Changing an antibody Fv against peptidase M4 from Sphingomonas

The target was this Sphingomonas peptidase M4 sequence, possibly a single domain: MKPHILLPLLALSGALLPTAASAAPKPKLTMAQARAIALKRAPGAIKDAEYEHEGRGWRFSFDILQGKRIHEIGVDAMTGAIVEDKYEALDSKD

The starting Fv was: VH: QVQLVQSGAEVKKPGASVKVSCKASGYTFTRKAMHWVRQAPGQGLEYMGWIAPSSGGTNYAQKFQGRVTMTRDTSISTVYMEVRRLRSDDTAVYYCATSIGLHIVWGQGTLVTVSS VL: DIVMTQSPSSLSASVGDRVTITCRASQNVSNLLHWYQHEPGKAPKLLIYAANSLAGGVTSRFSGSGSGTDFTLTISTLQPEDFATYYCLQKYSQLLTFGGGTKVDIK

The two are predicted to dock like this:
């Protein structure tokens, strides 16, 4: 007789659990460590930074001004590996 | 061009939930985190958290942990933000936002009014 | 969370005035500090990014300075369209935080 009274309550309690979406993991690198890695790869002035999940994992993404171009460097938040290294065109006339 | 288009205004009673949508276009949806920010009447902007569309992973500001859930549907490039157990002080305009290049692109805002 | 303390919370000024708004972070945020303009009923508008870089399409009356923990937004010659609320935002930590805002009202 447990199931017909306690199961609905347990099911309601179970419904309070978060579904498949999970919190972002704590990075092993600090922003300062990731910044240093990015600047070593692409010396310049950092104009923006984000912590995001893209491709194979969580990363710090840096937009680094080098002369007239923005160099985007992604640093894996767990390993420090460079996972993105590309140029963005500077803004066209807005 | 990059656009974030949010669902329309909602009126809710205390204790209810609200789910606001944000549809993205003009960029690769899964490459950038989607952020949520709100502003209550007469108050400043308040950061709520972000979702990574590629994984569905989230990071919530401490104030909202336990009451806010963000989800996404990559097939329609849409993020959802739900606030549960609404109180009158949850009355605010809610914004989604994402970084594109050196700028942050904002949605138009969604007014949520919580009243008895 | 990194706390952003913005001052003043409000000010009254006349068209033509020079306006200075400050923002202090509870921790070093490097140059990852942005300034936004917000008018009621509209989305926030980026003015200054990375402490001192003018956003595209923004008038050069706006300028930013500072690094680390202390930052300043300056409006050199206030215009009628500049009466709004201004926010600083740090992007150094995983969770972004805004300052409390500065409402600039007509005198």
């Amino acid at each position: 007789m447990k199931p017909h009274i306690l199961l609905p309550l347990l099911a309601l309690s179970g419904a309070l659990l978060p579904t498949a979406a999970s919190a972002a993991p704590k990075p092993k690198l600090t922003m300062a460590q990731a910044r240093a890695i990015a600047l070593k790869r692409a010396p310049g002035a950092i104009k923006d930074a984000e912590y995001e999940h893209e491709g194979r994992g969580w990363r710090f993404s840096f937009d680094i001004l080098q002369g007239k171009r923005i160099h985007e460097i992604g640093v894996d938040a767990m390993t420090g590996a460079i996972v993105e290294d590309k140029y963005e065109a500077l803004d066209s006339k807005d | 061009q990059v656009q974030l288009v949010q669902s329309g205004a909602e009126v809710k009673k205390p204790g209810a939930s609200v789910k606001v949508s944000c549809k993205a276009s003009g960029y690769t949806f899964t490459r950038k985190a989607m952020h949520w920010v709100r502003q209550a009447p007469g108050q400043g902007l308040e950061y709520m958290g972000w979702i990574a569309p590629s994984s569905g992973g989230t990071n919530y500001a401490q104030k909202f942990q336990g009451r806010v859930t963000m989800t996404r549907d990559t097939s329609i490039s849409t993020v959802y933000m739900e606030v549960r157990r609404l109180r009158s002080d949850d009355t605010a305009v809610y914004y989604c936002a994402t970084s594109i290049g050196l700028h942050i692109v904002w949605g138009q805002g969604t007014l949520v009014t919580v009243s008895s | 969370d990194i706390v952003m303390t913005q001052s003043p919370s409000s000010l009254s000024a006349s068209v033509g005035d020079r306006v200075t708004i400050t923002c202090r972070a509870s921790q070093n945020v490097s140059n990852l500090l942005h300034w936004y303009q917000h008018e009621p009923g509209k989305a926030p508008k980026l003015l200054i990014y990375a402490a001192n870089s003018l956003a595209g399409g923004v008038t050069s009356r706006f300028s930013g300075s500072g690094s680390g923990t202390d930052f300043t937004l300056t409006i050199s010659t206030l215009q009628p369209e500049d009466f709004a609320t201004y926010y600083c935002l740090q992007k150094y930590s995983q969770l972004l935080t805004f300052g409390g805002g500065t409402k600039v009202d007509i005198k």

The site centred on a charged target strand from I46 to E54, with W58 and a helix carrying M31 and R35 nearby. The light chain gathered around target K47 and D48, while heavy CDR2 covered target Y51, H53 and W58. Numbering is sequential along each chain, and antibody positions are marked heavy or light. All structures and binding effects here were predicted by a model, and none came from an experiment.

The first mutant changed S to N at heavy position 99, H to G at heavy 103 and Q to Y at light 94, and was predicted to be tolerated, with no gain. Heavy N99 kept the hydrogen bond to target E50, and light Y94 lay against target P27 and Y51 as the glutamine had. The start remained the running best.

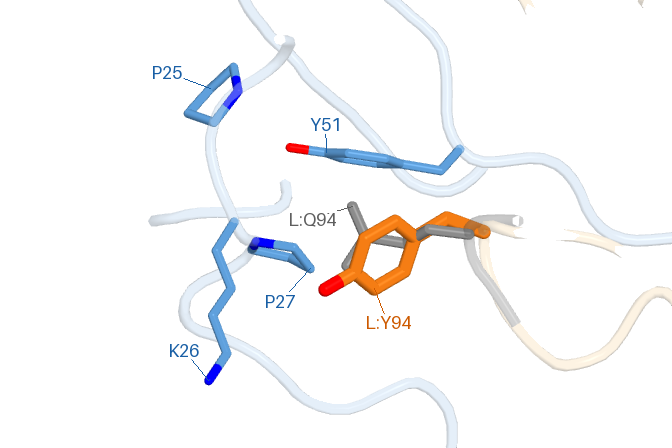
Q to Y at light 94, with the old side chain gray, the new one orange, and target P27 and Y51 blue. Dashes in these pictures mark polar contacts in a single prediction; the text counts only contacts that most of the models share.

Next came G to R at heavy 57, G to H at heavy 101, L to I at light 32 and Y to K at light 92. The predicted effect was negative. Light L32 had rested on target D48 and A49, and light Y92 on target M31, but the mutant could not be placed reliably, so the cause stayed unclear.

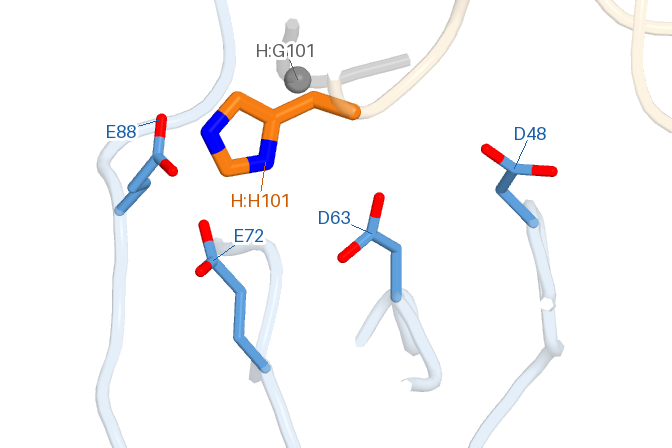
G to H at heavy 101, with target D48, D63 and E88.

Changing T to S at heavy 30, S to N at heavy 55 and G to D at light 56 left predicted binding about level. Heavy N55 added a hydrogen bond to target H53, while heavy A52 lost its contact with target W58. The other two positions were peripheral.

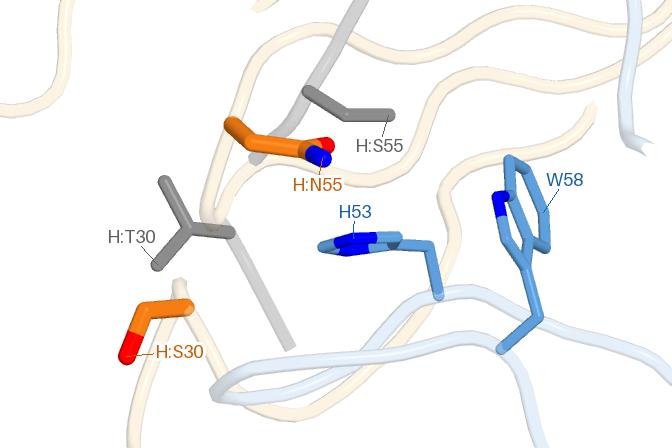
S to N at heavy 55 and T to S at heavy 30, with target H53 and W58.

A mutant with G to D at heavy 56, H to R at heavy 103, S to A at light 30 and K to Q at light 91 was a poorer predicted binder. Light K91 had formed salt bridges with target D48 and E50, which neutral glutamine cannot do. That was a plausible cause, though there was no dependable structure to check.

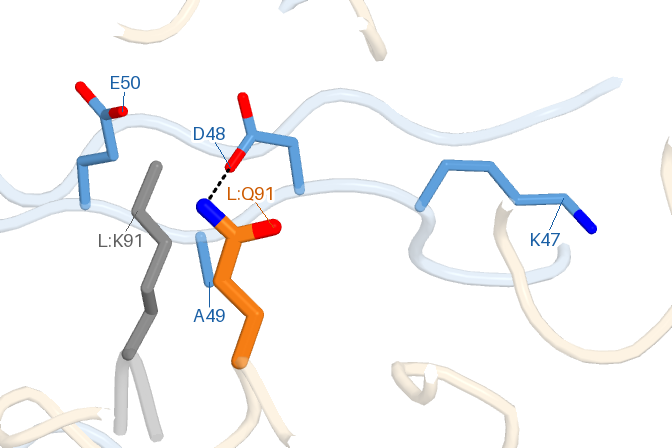
K to Q at light 91, with target D48 and E50.

On its own, S to I at light 30 was predicted to be neutral. Isoleucine leaned on target R35, which serine had only grazed, but the added contact brought no clear benefit and the change was dropped.

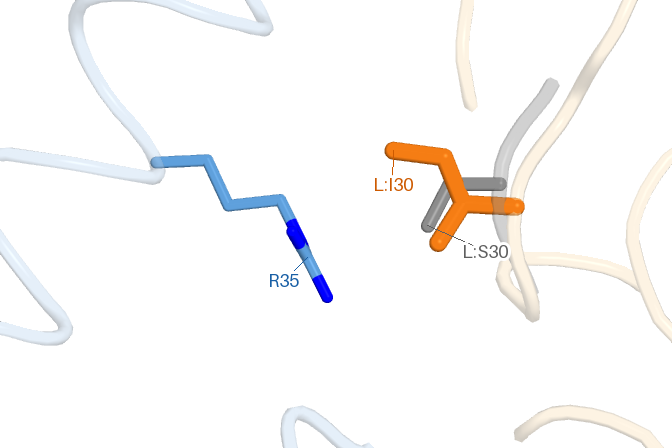
S to I at light 30, with target R35.

Combining T to S at heavy 58 with L to F at light 32, G to L at light 56 and Y to F at light 92 gave a predicted loss. Heavy T58 had hydrogen bonded to the backbone of target S22 and A24, and light 32 and 92 were also contact positions. The mutant's placement was too uncertain to blame any one change.

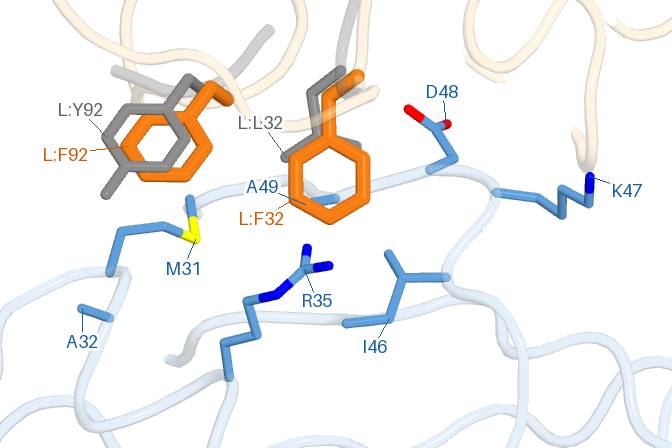
L to F at light 32 and Y to F at light 92, overlaid on the earlier pose, with target M31, D48 and A49.

The single change Q to T at light 94 produced a large predicted gain and became the running best. Glutamine had touched target P27 and Y51, and threonine kept the Y51 contact. Elsewhere, light N31 gained a hydrogen bond to target R35 and heavy S99 lost its bond to target E50. Since tyrosine had shown no benefit here, a short, branched side chain may simply have fitted better beside the target's aromatic ring.

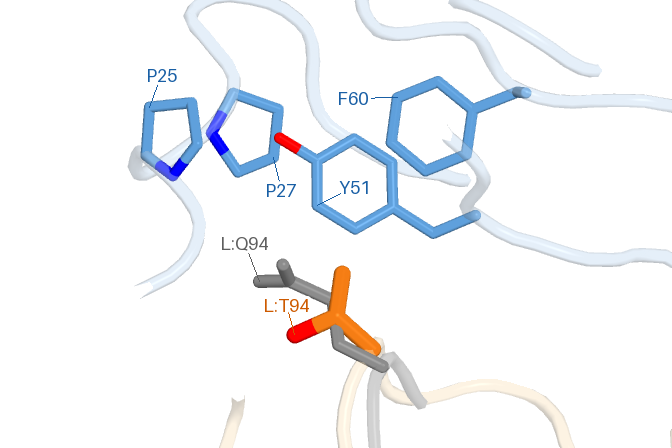
Q to T at light 94, with target P27 and Y51.

On that background, S to A at heavy 55, I to Q at heavy 104 and N to D at light 52 were together predicted to be advantageous, and all were kept. Heavy A55 sat against target H53 as serine had, and heavy 104 made no lasting contact. Light D52 brought a negative charge to the fringe of target K47, which may have helped, but light S30 and N31 lost hydrogen bonds to target R35. The contacts did not clearly explain the gain.

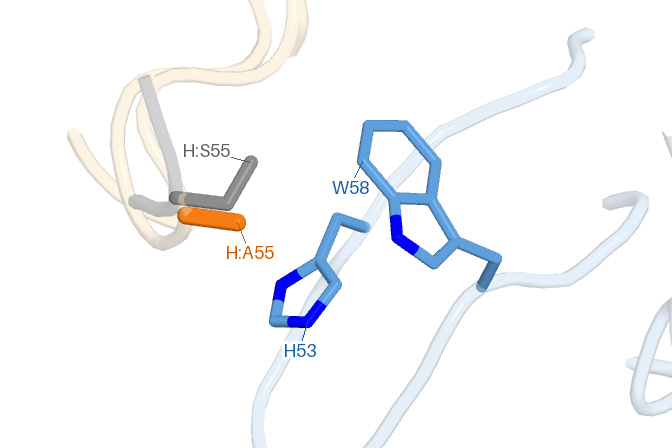
S to A at heavy 55, with target H53 and W58.

With S to D at heavy 54, G to F at heavy 57, N to Y at light 31 and Y to A at light 49, the Fv was expected to be a much weaker binder. Hydrogen bonds from heavy 54 to the target H53 backbone and from light 31 to the target I46 backbone disappeared, and light A49 scarcely reached target K47. Heavy F57 met target W58, but the Fv shifted, perhaps to accommodate the ring.

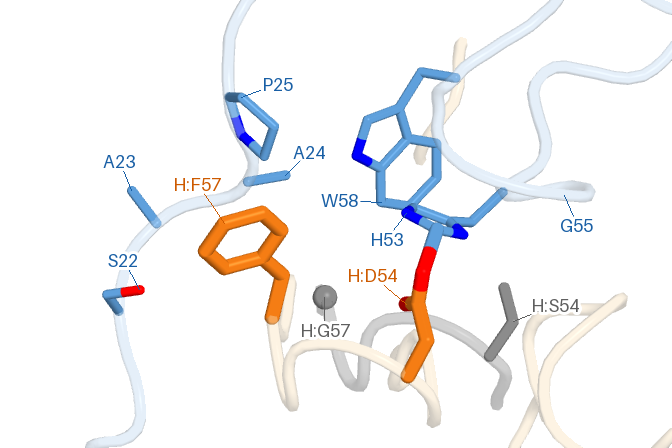
G to F at heavy 57 and S to D at heavy 54, with target H53 and W58.

For K to R at heavy 32, A to S at heavy 55 and T to R at light 94, the predicted effect was negative. Heavy 32 traded salt bridges with target E50 and E52 for one with E72. Light R94 additionally reached target K26, placing a long, positive side chain beside a lysine, possibly a poor match.

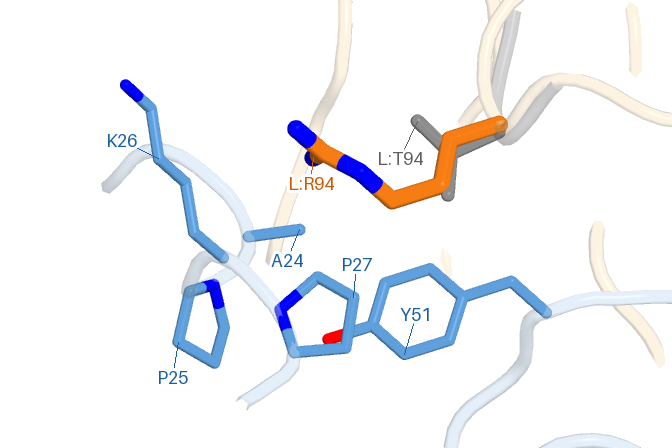
T to R at light 94, with target K26, P27 and Y51.

W to L at heavy 50, made alone, was predicted to be damaging. Tryptophan had spanned target A24, Y51 and W58, whereas leucine reached only W58. The patch apparently needed the breadth of the indole ring as well as its hydrophobicity.

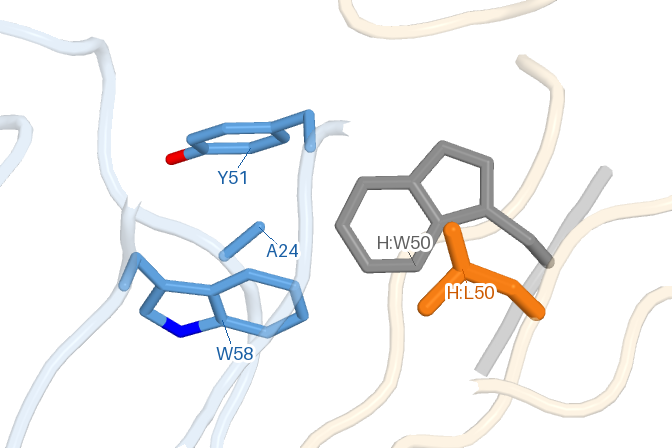
W to L at heavy 50, with target A24, Y51 and W58.

Another mutant carried R to Y at heavy 31, A to S at light 50 and Y to I at light 92, and showed a large predicted loss. Heavy R31 had formed salt bridges with target E54, E72 and E84, while tyrosine merely lay against E54. Light S50 added hydrogen bonds to the target backbone and light I92 still touched target M31, so the lost charge was a reasonable suspect.

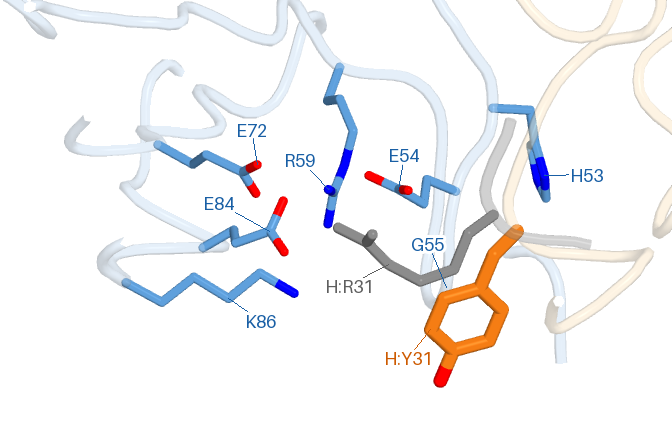
R to Y at heavy 31, with target E54, E72 and E84.

The heavy chain then took H to N at position 35, S to I at 99, G to R at 101 and L to I at 102. This was a better predicted binder and the new running best. Where glycine had hardly made contact, heavy R101 lay along target K47 and D48, formed a salt bridge with target D63 and hydrogen bonded to target D48 and L90. Heavy 102 withdrew from target K47 and I70, and heavy 35 and 99 made no stable contact. Arginine's reach and charge probably suited this acidic spot, although it was never tested alone.

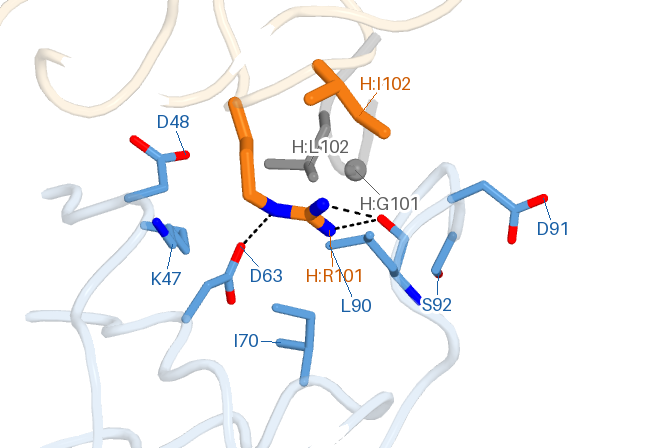
G to R at heavy 101 and L to I at heavy 102, with the old binder overlaid on the new pose beside target K47, D48, D63 and L90.

S to G at light 30 made no real predicted difference and was not kept. It removed only a glancing contact with target R35.

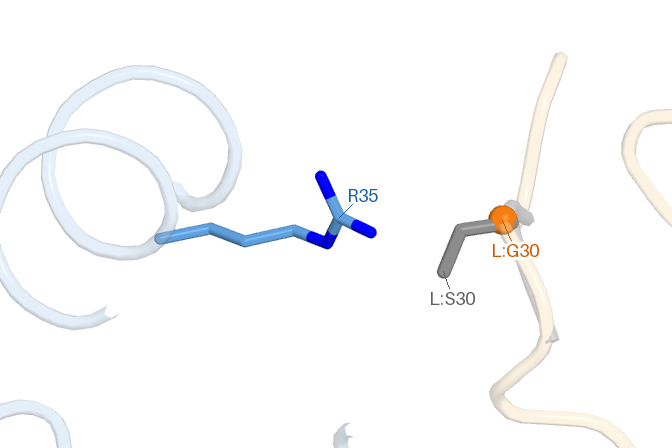
S to G at light 30, with target R35.

R to Y at heavy 31, A to G at heavy 55 and G to M at heavy 57 made a far poorer predicted binder. The salt bridge to target E54 went, and heavy G55 gave up most of alanine's contact with target H53 and W58. Heavy M57 pressed against target S22, A24 and W58, and the Fv moved, as it had in the mutant with phenylalanine there. Crowding may have contributed.

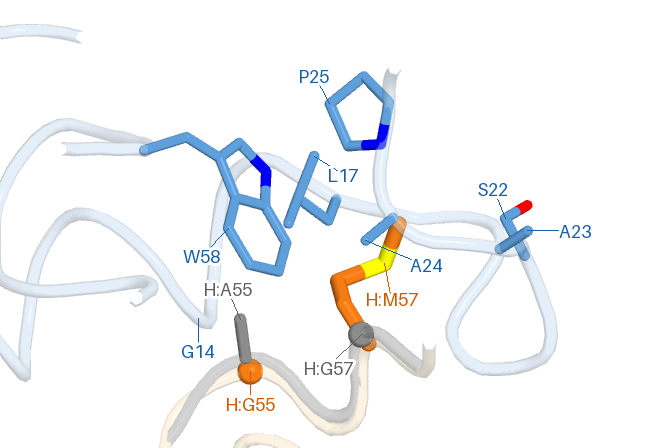
G to M at heavy 57 and A to G at heavy 55, with the old binder overlaid on the new pose beside target S22, A24 and W58.

Pairing S to A at light 30 with H to N at light 34 had a positive predicted effect, and both entered the running best. Light A30 still only brushed target R35, light 34 lost a faint contact with target D48, and heavy T71 newly touched target A20. These small differences offered no clear explanation.

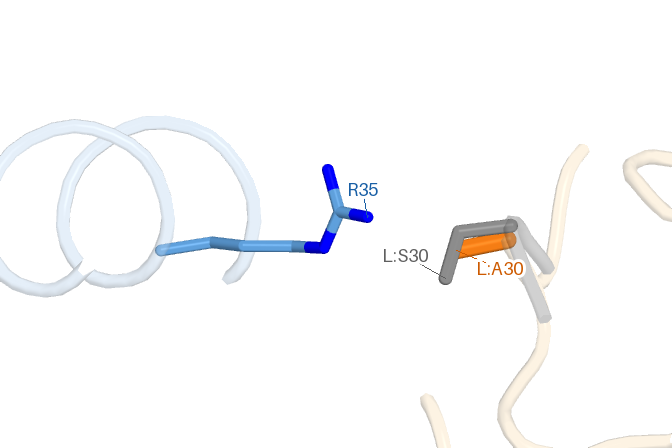
S to A at light 30, with target R35.

R to K at heavy 31 was predicted to be tolerated, without displacing the running best. Lysine lost the salt bridge to target E54 and only skirted target E52 and E54. Set beside the tyrosine mutants, this suggested that positive charge near the acidic patch mattered more than one particular bridge.

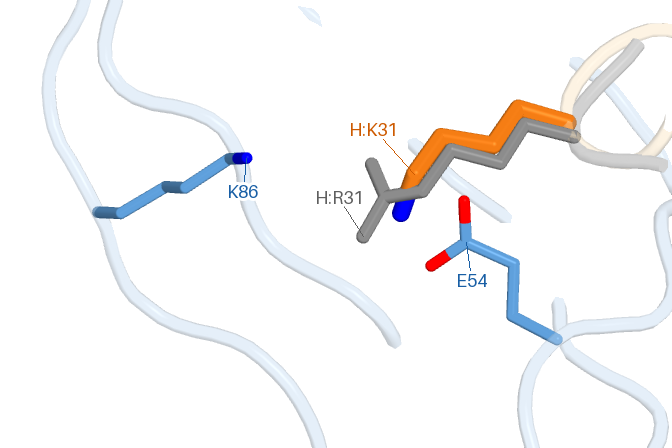
R to K at heavy 31, with target E54 and K86.

The best design overall carried heavy N35, A55, I99, R101, I102 and Q104 with light A30, N34, D52 and T94. It had a confidently modelled interface and was expected to be a much stronger binder than the start.

Its sequence was: VH: QVQLVQSGAEVKKPGASVKVSCKASGYTFTRKAMNWVRQAPGQGLEYMGWIAPSAGGTNYAQKFQGRVTMTRDTSISTVYMEVRRLRSDDTAVYYCATIIRIHQVWGQGTLVTVSS VL: DIVMTQSPSSLSASVGDRVTITCRASQNVANLLNWYQHEPGKAPKLLIYAADSLAGGVTSRFSGSGSGTDFTLTISTLQPEDFATYYCLQKYSTLLTFGGGTKVDIK

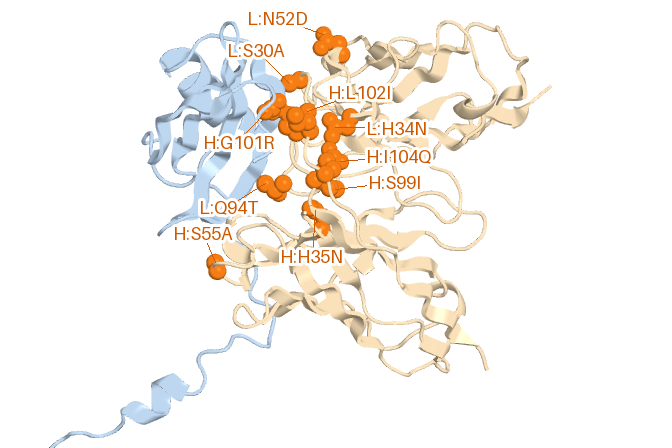
The final complex, with the target pale blue, the binder pale orange and side chains that differ from the start as orange spheres.

For this target, the predictions favored a broad aromatic at heavy 50 across target A24, Y51 and W58, and a compact threonine at light 94 beside target Y51. Single changes supported both. With less certainty, they favored positive side chains facing the target's acids: arginine at heavy 101 for D63, lysine at light 91 for D48 and E50, and either at heavy 31 near E54.

The favored designs also kept heavy S54, heavy T58 and light N31 hydrogen bonded to the target backbone, with light L32, Y49 and Y92 covering target D48, K47 and M31 respectively. Light 30 accepted varied side chains. The predictions argued against leucine at heavy 50 and, from combined changes only, against bulk at heavy 57, arginine at light 94 and loss of charge at heavy 31 or light 91.